The target is YigI, a medium/long-chain acyl-CoA thioesterase from Pseudomonadota. The site is mostly a glutamate-rich face of β-strands, with a glycine-containing turn at one edge. The binder is a nanobody, numbered sequentially along its chain rather than by an antibody scheme. All structures and outcomes here are computed predictions, not assay results.

Target sequence: MFDPIKRARDSYARQNFLRFLGTELESLEPGRCTITLAIRPELTQQHGFAHAGVITTLADTAAGYAAYSTMPENASVLTVEFKVNLIKPAMGQALRAEANTIKAGRTLSVVEANVFAIDGGNEALAARMQATMMCLAGKADDPSISQRQETERKN

Starting nanobody: QVQLVESGGGLVQAGGSLRLSCAASGYTLSSYRFGWFRQAPGKEREGVAAMIGASGKPLYADSVKGRFTISRDKGKNTVYLQMDSLKPEDTATYYCAAKKFSRSYGGYDQWGQGTQVTVSS

At the start, the nanobody's framework meets the target's turn at Gly120 and Gly121. CDR2 stretches from target Glu24 to Ile118, Arg33 in CDR1 forms a salt bridge with target Glu26, and CDR3 touches target Glu26, Ser27 and Glu98.

The first mutant, with tyrosine in place of Arg103 and glycine in place of Tyr105 in CDR3, is predicted to improve binding. Arg103 had no stable partner, and the tyrosine only brushes the target. Gly105 trades a ring's contact with target Glu98 for a backbone hydrogen bond, and binder Gly107 gains one to target Glu123. Shedding bulk may let the loop settle closer. This becomes the running best.

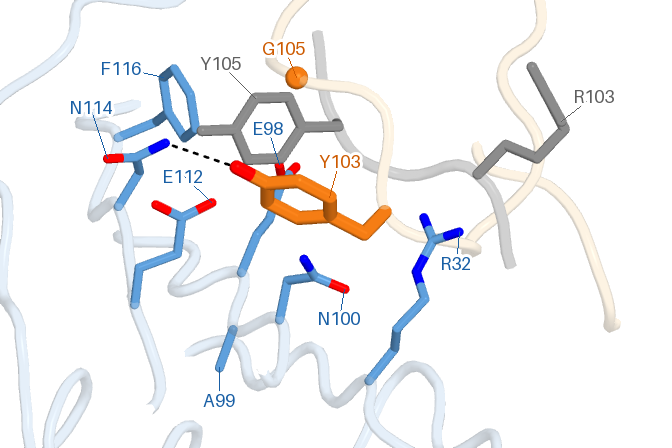
Tyr103 and Gly105 near target Arg32 and Glu98, with old side chains in gray (overlaid on the new pose), new ones in orange and target residues in blue. These views use one predicted model apiece and draw its polar contacts as dashes; the text counts only contacts that most of the models share.

Arginine in place of Ser55, glutamine in place of Ser104 and asparagine in place of Asp109 are together predicted to improve binding. Ser104 only grazed target Arg32 and Glu98, whereas the longer glutamine lies against both and hydrogen-bonds to the backbone of target Ala99. Arg55 rests on target Glu24 without the serine's hydrogen bonds, and position 109 stays clear of the target. All three are kept.

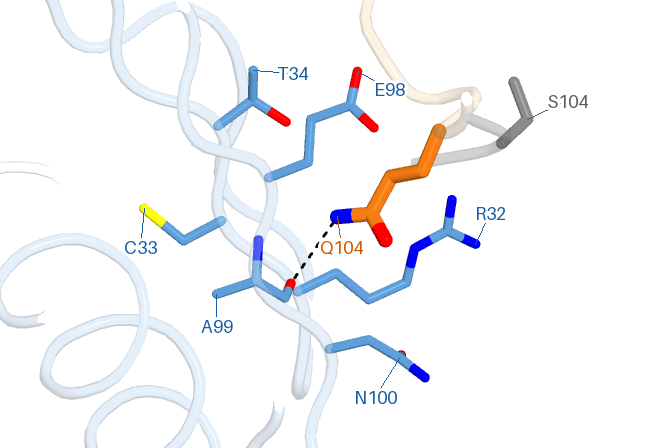
Glutamine in place of Ser104, beside target Arg32, Glu98 and Ala99.

With aspartate in place of Arg33, isoleucine in place of Gln104 and asparagine in place of Gly106, the mutant is predicted to impair binding. Asp33 gives up the salt bridge to target Glu26 and sits near the similarly charged target Glu123. Isoleucine still touches target Glu98 but has no amide to bond with Ala99. Asn106 gains contact with target Phe116, apparently too little to compensate.

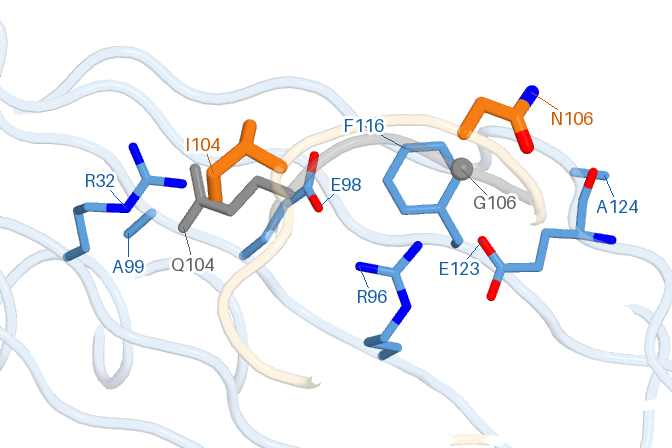
Ile104 and Asn106 near target Glu98, Ala99 and Phe116.

Arginine in place of Ala50 and phenylalanine in place of Tyr108 are predicted to impair binding greatly. Where the alanine skimmed the target's turn, arginine bonds to the backbone of Asp119 and Gly120 and pairs with Glu123. However, framework residues Phe37, Gly47 and Val48 lose their contacts with that edge, suggesting that the long side chain disturbs a close fit. Phe108 loses the tyrosine's faint contacts.

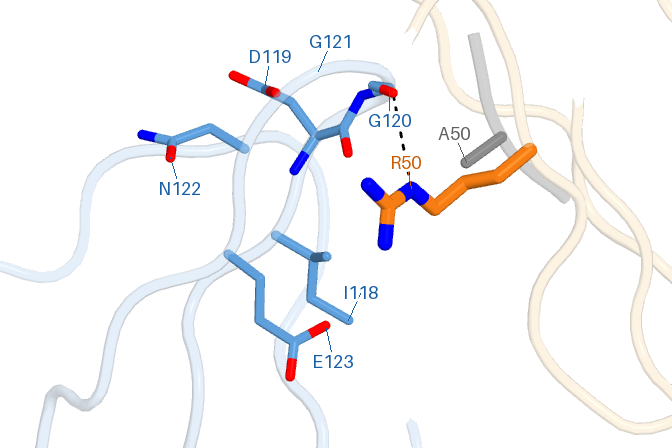
Arginine in place of Ala50, by target Asp119, Gly120 and Glu123.

A mutant carrying isoleucine in place of Arg33 and serine in place of Gln104 is predicted to impair binding sharply. Ile33 still leans on target Arg96 but cannot pair with Glu26. Serine appears too short to span target Arg32, Glu98 and Ala99, and CDR2 also loses contacts.

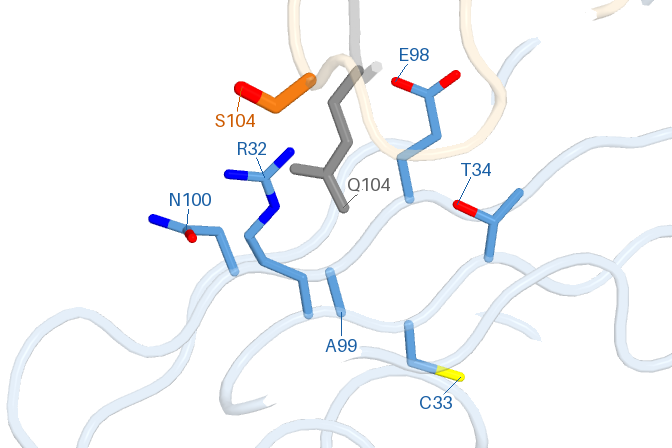
Serine in place of Gln104, near target Arg32, Glu98 and Ala99.

Aspartate in place of Arg33, lysine in place of Ala54, arginine in place of Lys99 and histidine in place of Lys100 are jointly predicted to improve binding. Position 54 moves its backbone hydrogen bond from target Glu24 to Glu26 and lies against Glu26, despite nearing the positive Arg9. Binder Arg55 now pairs with target Glu24. Arg99, unlike the unengaged lysine, rests on target Arg96 and pairs with Glu98. Asp33 only grazes Arg96 and His100 has no partner, so the former Arg33 salt bridge seems dispensable in this setting. All four carry forward.

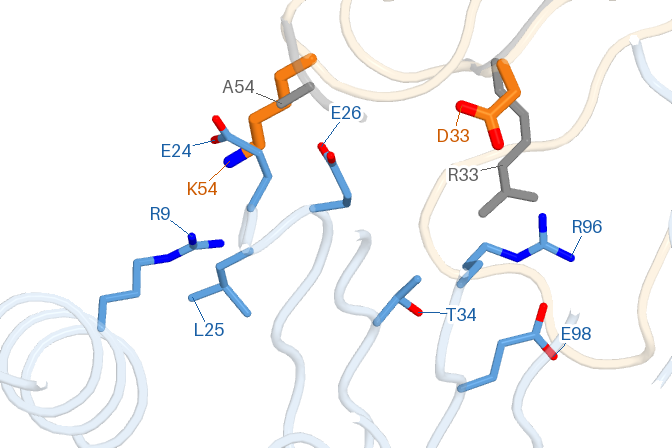
Lys54 and Asp33 with target Arg9, Glu26 and Arg96.

Glutamine in place of Lys54, asparagine in place of Gln104 and aspartate in place of Gly106 are predicted to impair binding severely. No reliable complex emerges, so any explanation is tentative. The mutant removes a positive charge beside target Glu26, shortens the amide that reached Ala99, and adds an acid near Glu98 and Glu123.

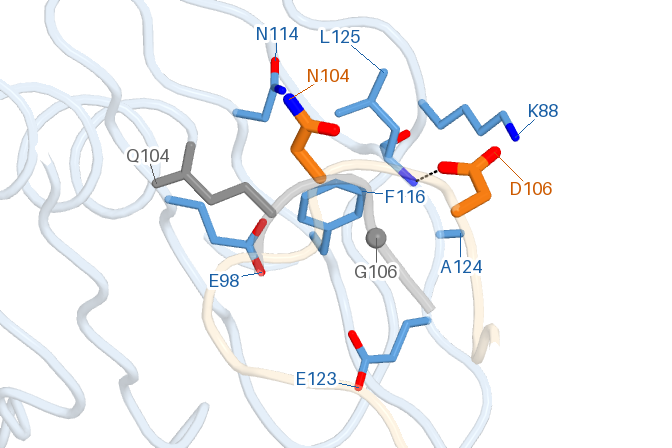
Asn104 and Asp106 near target Glu98, Phe116 and Glu123.

The combination of histidine in place of Leu59, histidine in place of Arg99 and tyrosine in place of Ser102 is predicted to impair binding greatly. Its placement is uncertain. Leu59 had nestled against target Gln93 and Ile118, Arg99 had paired with Glu98, and Ser102's backbone had bonded to Arg32; rigid rings may suit these spots poorly.

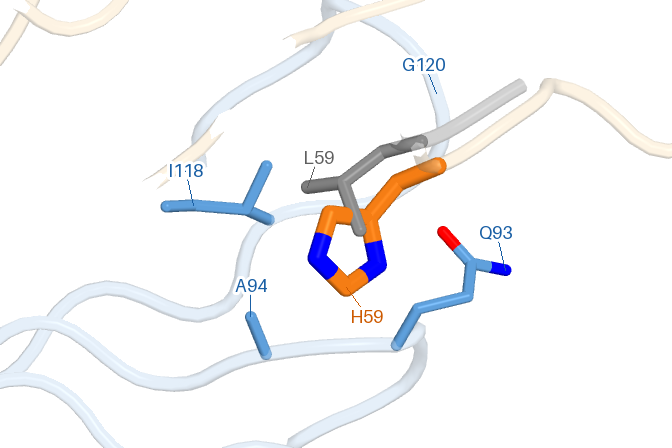
Histidine in place of Leu59, by target Gln93, Ala94 and Ile118.

Lysine in place of Ser102, tyrosine in place of Gln104 and tyrosine in place of Gly107 are predicted to impair binding heavily. Again, the model finds no convincing arrangement. The original residues hydrogen-bonded to target Arg32, Ala99 and Glu123 respectively, and larger side chains may not fit a loop lying so close to the strands.

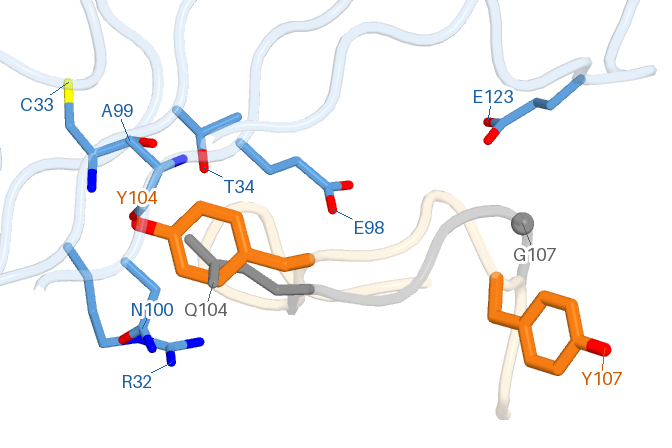
Tyr104 and Tyr107 overlaid on the running best's pose, near target Arg32, Glu98 and Glu123.

With aspartate in place of Ser102 and isoleucine in place of Tyr108, the mutant is predicted to impair binding markedly. Position 102 loses its backbone bond to target Arg32, and Ile108 lacks even the tyrosine's light contact with target Gly121 and Glu123. The nanobody shifts, and its Gln104 comes away from Arg32 and Glu98, so the damage seems to spread along CDR3.

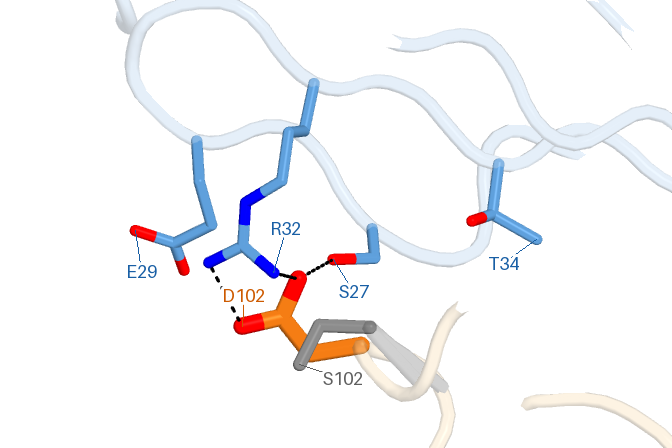
Aspartate in place of Ser102, near target Ser27, Glu29 and Arg32.

Asparagine in place of Ile52, arginine in place of Leu59, leucine in place of Phe101 and lysine in place of Gly107 are predicted to impair binding severely. The modelled complex is unreliable. Polar groups replace the hydrocarbon facing target Ile118, the ring against target Glu26 disappears, and a long side chain arrives where the backbone bonded to Glu123. Any of these could be responsible.

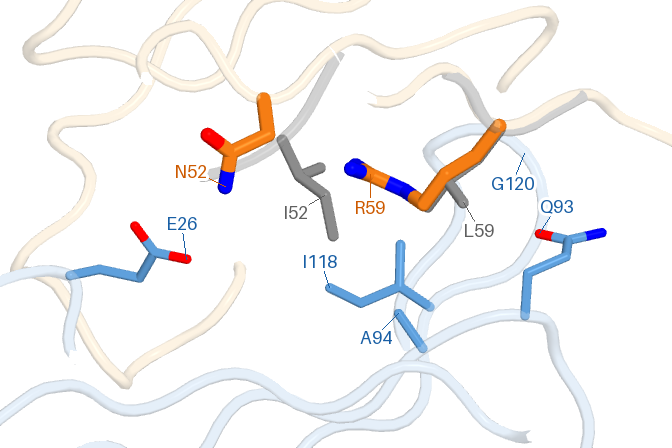
Asn52 and Arg59 overlaid on the running best's pose, near target Gln93, Ala94 and Ile118.

Isoleucine in place of Lys54, serine in place of Gln104 and arginine in place of Gly105 are predicted to impair binding. Ile54 preserves the contacts with target Glu26, but Ser104 loses the glutamine's bond to target Ala99. Arg105 merely brushes target Glu98, where glycine's backbone had bonded; opposite charge alone does not secure a salt bridge.

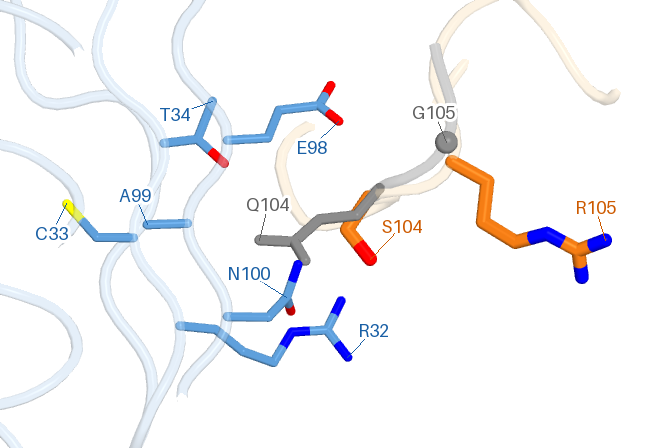
Ser104 and Arg105 near target Arg32, Glu98 and Ala99.

Leucine in place of Lys57, threonine in place of Pro58 and phenylalanine in place of Tyr108 are predicted to improve binding. Leu57 covers target Ala38 as the lysine did, with an uncharged side chain suited to a methyl group. Thr58, like the proline, has no partner. Phe108 settles onto target Gly121, while binder Ile52 and Leu59 regain contact with target Ile118 and Ala94 respectively. Phe108's presence here points to Arg50 as the likelier problem in their earlier pairing. This becomes the running best.

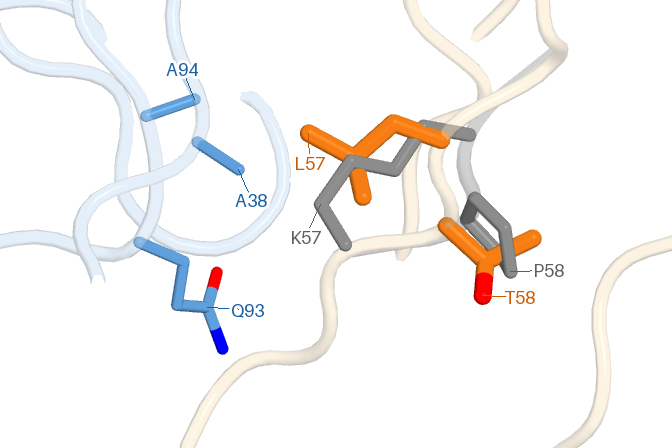
Leu57 and Thr58 near target Ala38, Gln93 and Ala94.

The mutant with asparagine in place of Gly53, methionine in place of Leu59, lysine in place of Arg99 and aspartate in place of Tyr103 is predicted to impair binding. Asn53 adds a hydrogen bond to target Thr36, and Met59 exchanges target Ala94 for Gly120. Lys99 loses the arginine's salt bridge, by now made with target Glu123, and Asp103 loses the tyrosine's backbone bond to target Arg96. These losses appear to outweigh the gains.

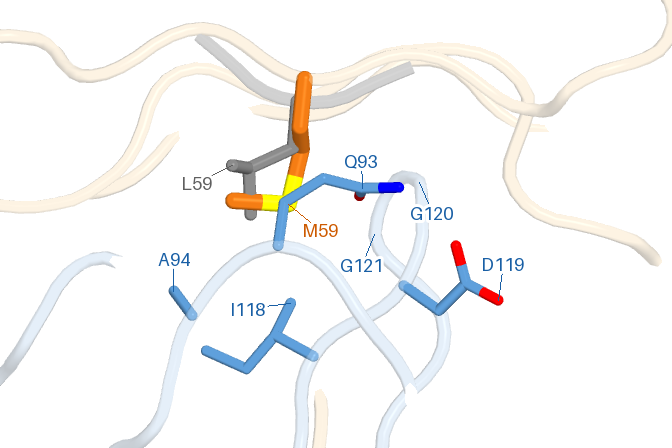
Methionine in place of Leu59, among target Gln93, Ile118 and Gly120.

Alanine in place of Gly53, arginine in place of Lys54 and lysine in place of Arg99 are predicted to impair binding greatly. No trustworthy placement is found. Added bulk might disturb CDR2 where Lys54 bonded to target Leu25 and Glu26, but the contacts do not explain so large an effect from such conservative substitutions.

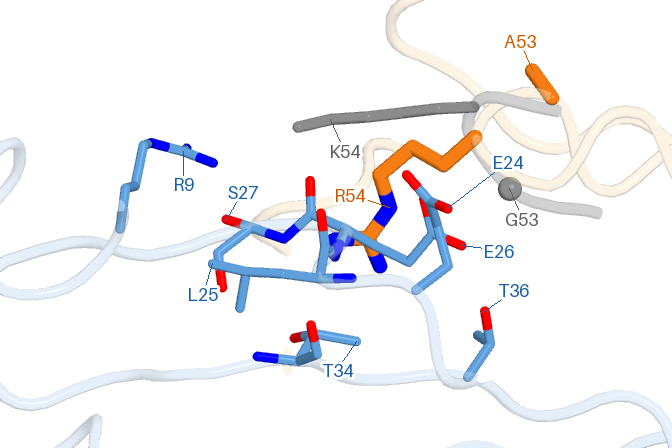
Ala53 and Arg54 overlaid on the running best's pose, near target Arg9, Leu25 and Glu26.

The overall best is the mutant that introduces Leu57, Thr58 and Phe108 on top of the earlier retained substitutions. It is predicted to bind far better than the starting nanobody, and its interface is modelled with confidence.

Final nanobody: QVQLVESGGGLVQAGGSLRLSCAASGYTLSSYDFGWFRQAPGKEREGVAAMIGKRGLTLYADSVKGRFTISRDKGKNTVYLQMDSLKPEDTATYYCAARHFSYQGGGFNQWGQGTQVTVSS

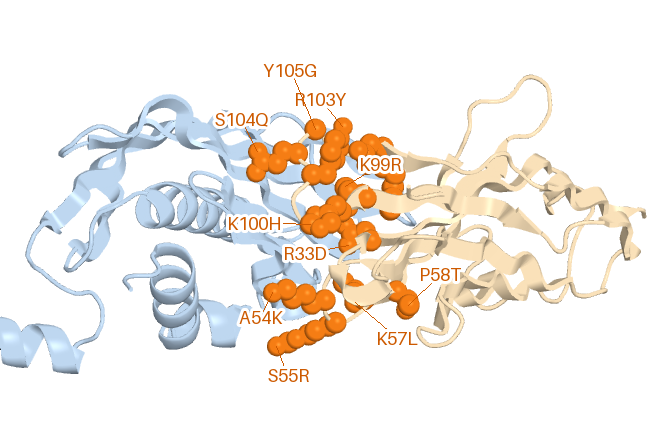
The final complex, with the target in pale blue, the binder in pale orange and side chains differing from the start as orange spheres.

Because substitutions come in groups, preferences at single positions remain inferences. The predictions favor a CDR3 that hydrogen-bonds through its backbone to target Arg32, Thr34, Arg96, Glu98 and Glu123, with serine at 102 and glycines at 105 to 107. At binder position 104 they favor glutamine, long and polar enough to reach the target's backbone; every mutant replacing it fares worse.

Favored charges are binder Lys54 and Arg55 by target Glu26 and Glu24, binder Arg99 pairing with target Glu123, and binder Asp33 pairing with target Arg96. Hydrophobic side chains suit binder positions 52, 57 and 59, over target Ala38, Ala94 and Ile118, and phenylalanines suit 37 and 108, against target Gly121, and 101, against Glu26. The predictions disfavor bulk at binder position 50, enlarging the small CDR3 residues, and polar groups facing target Ile118.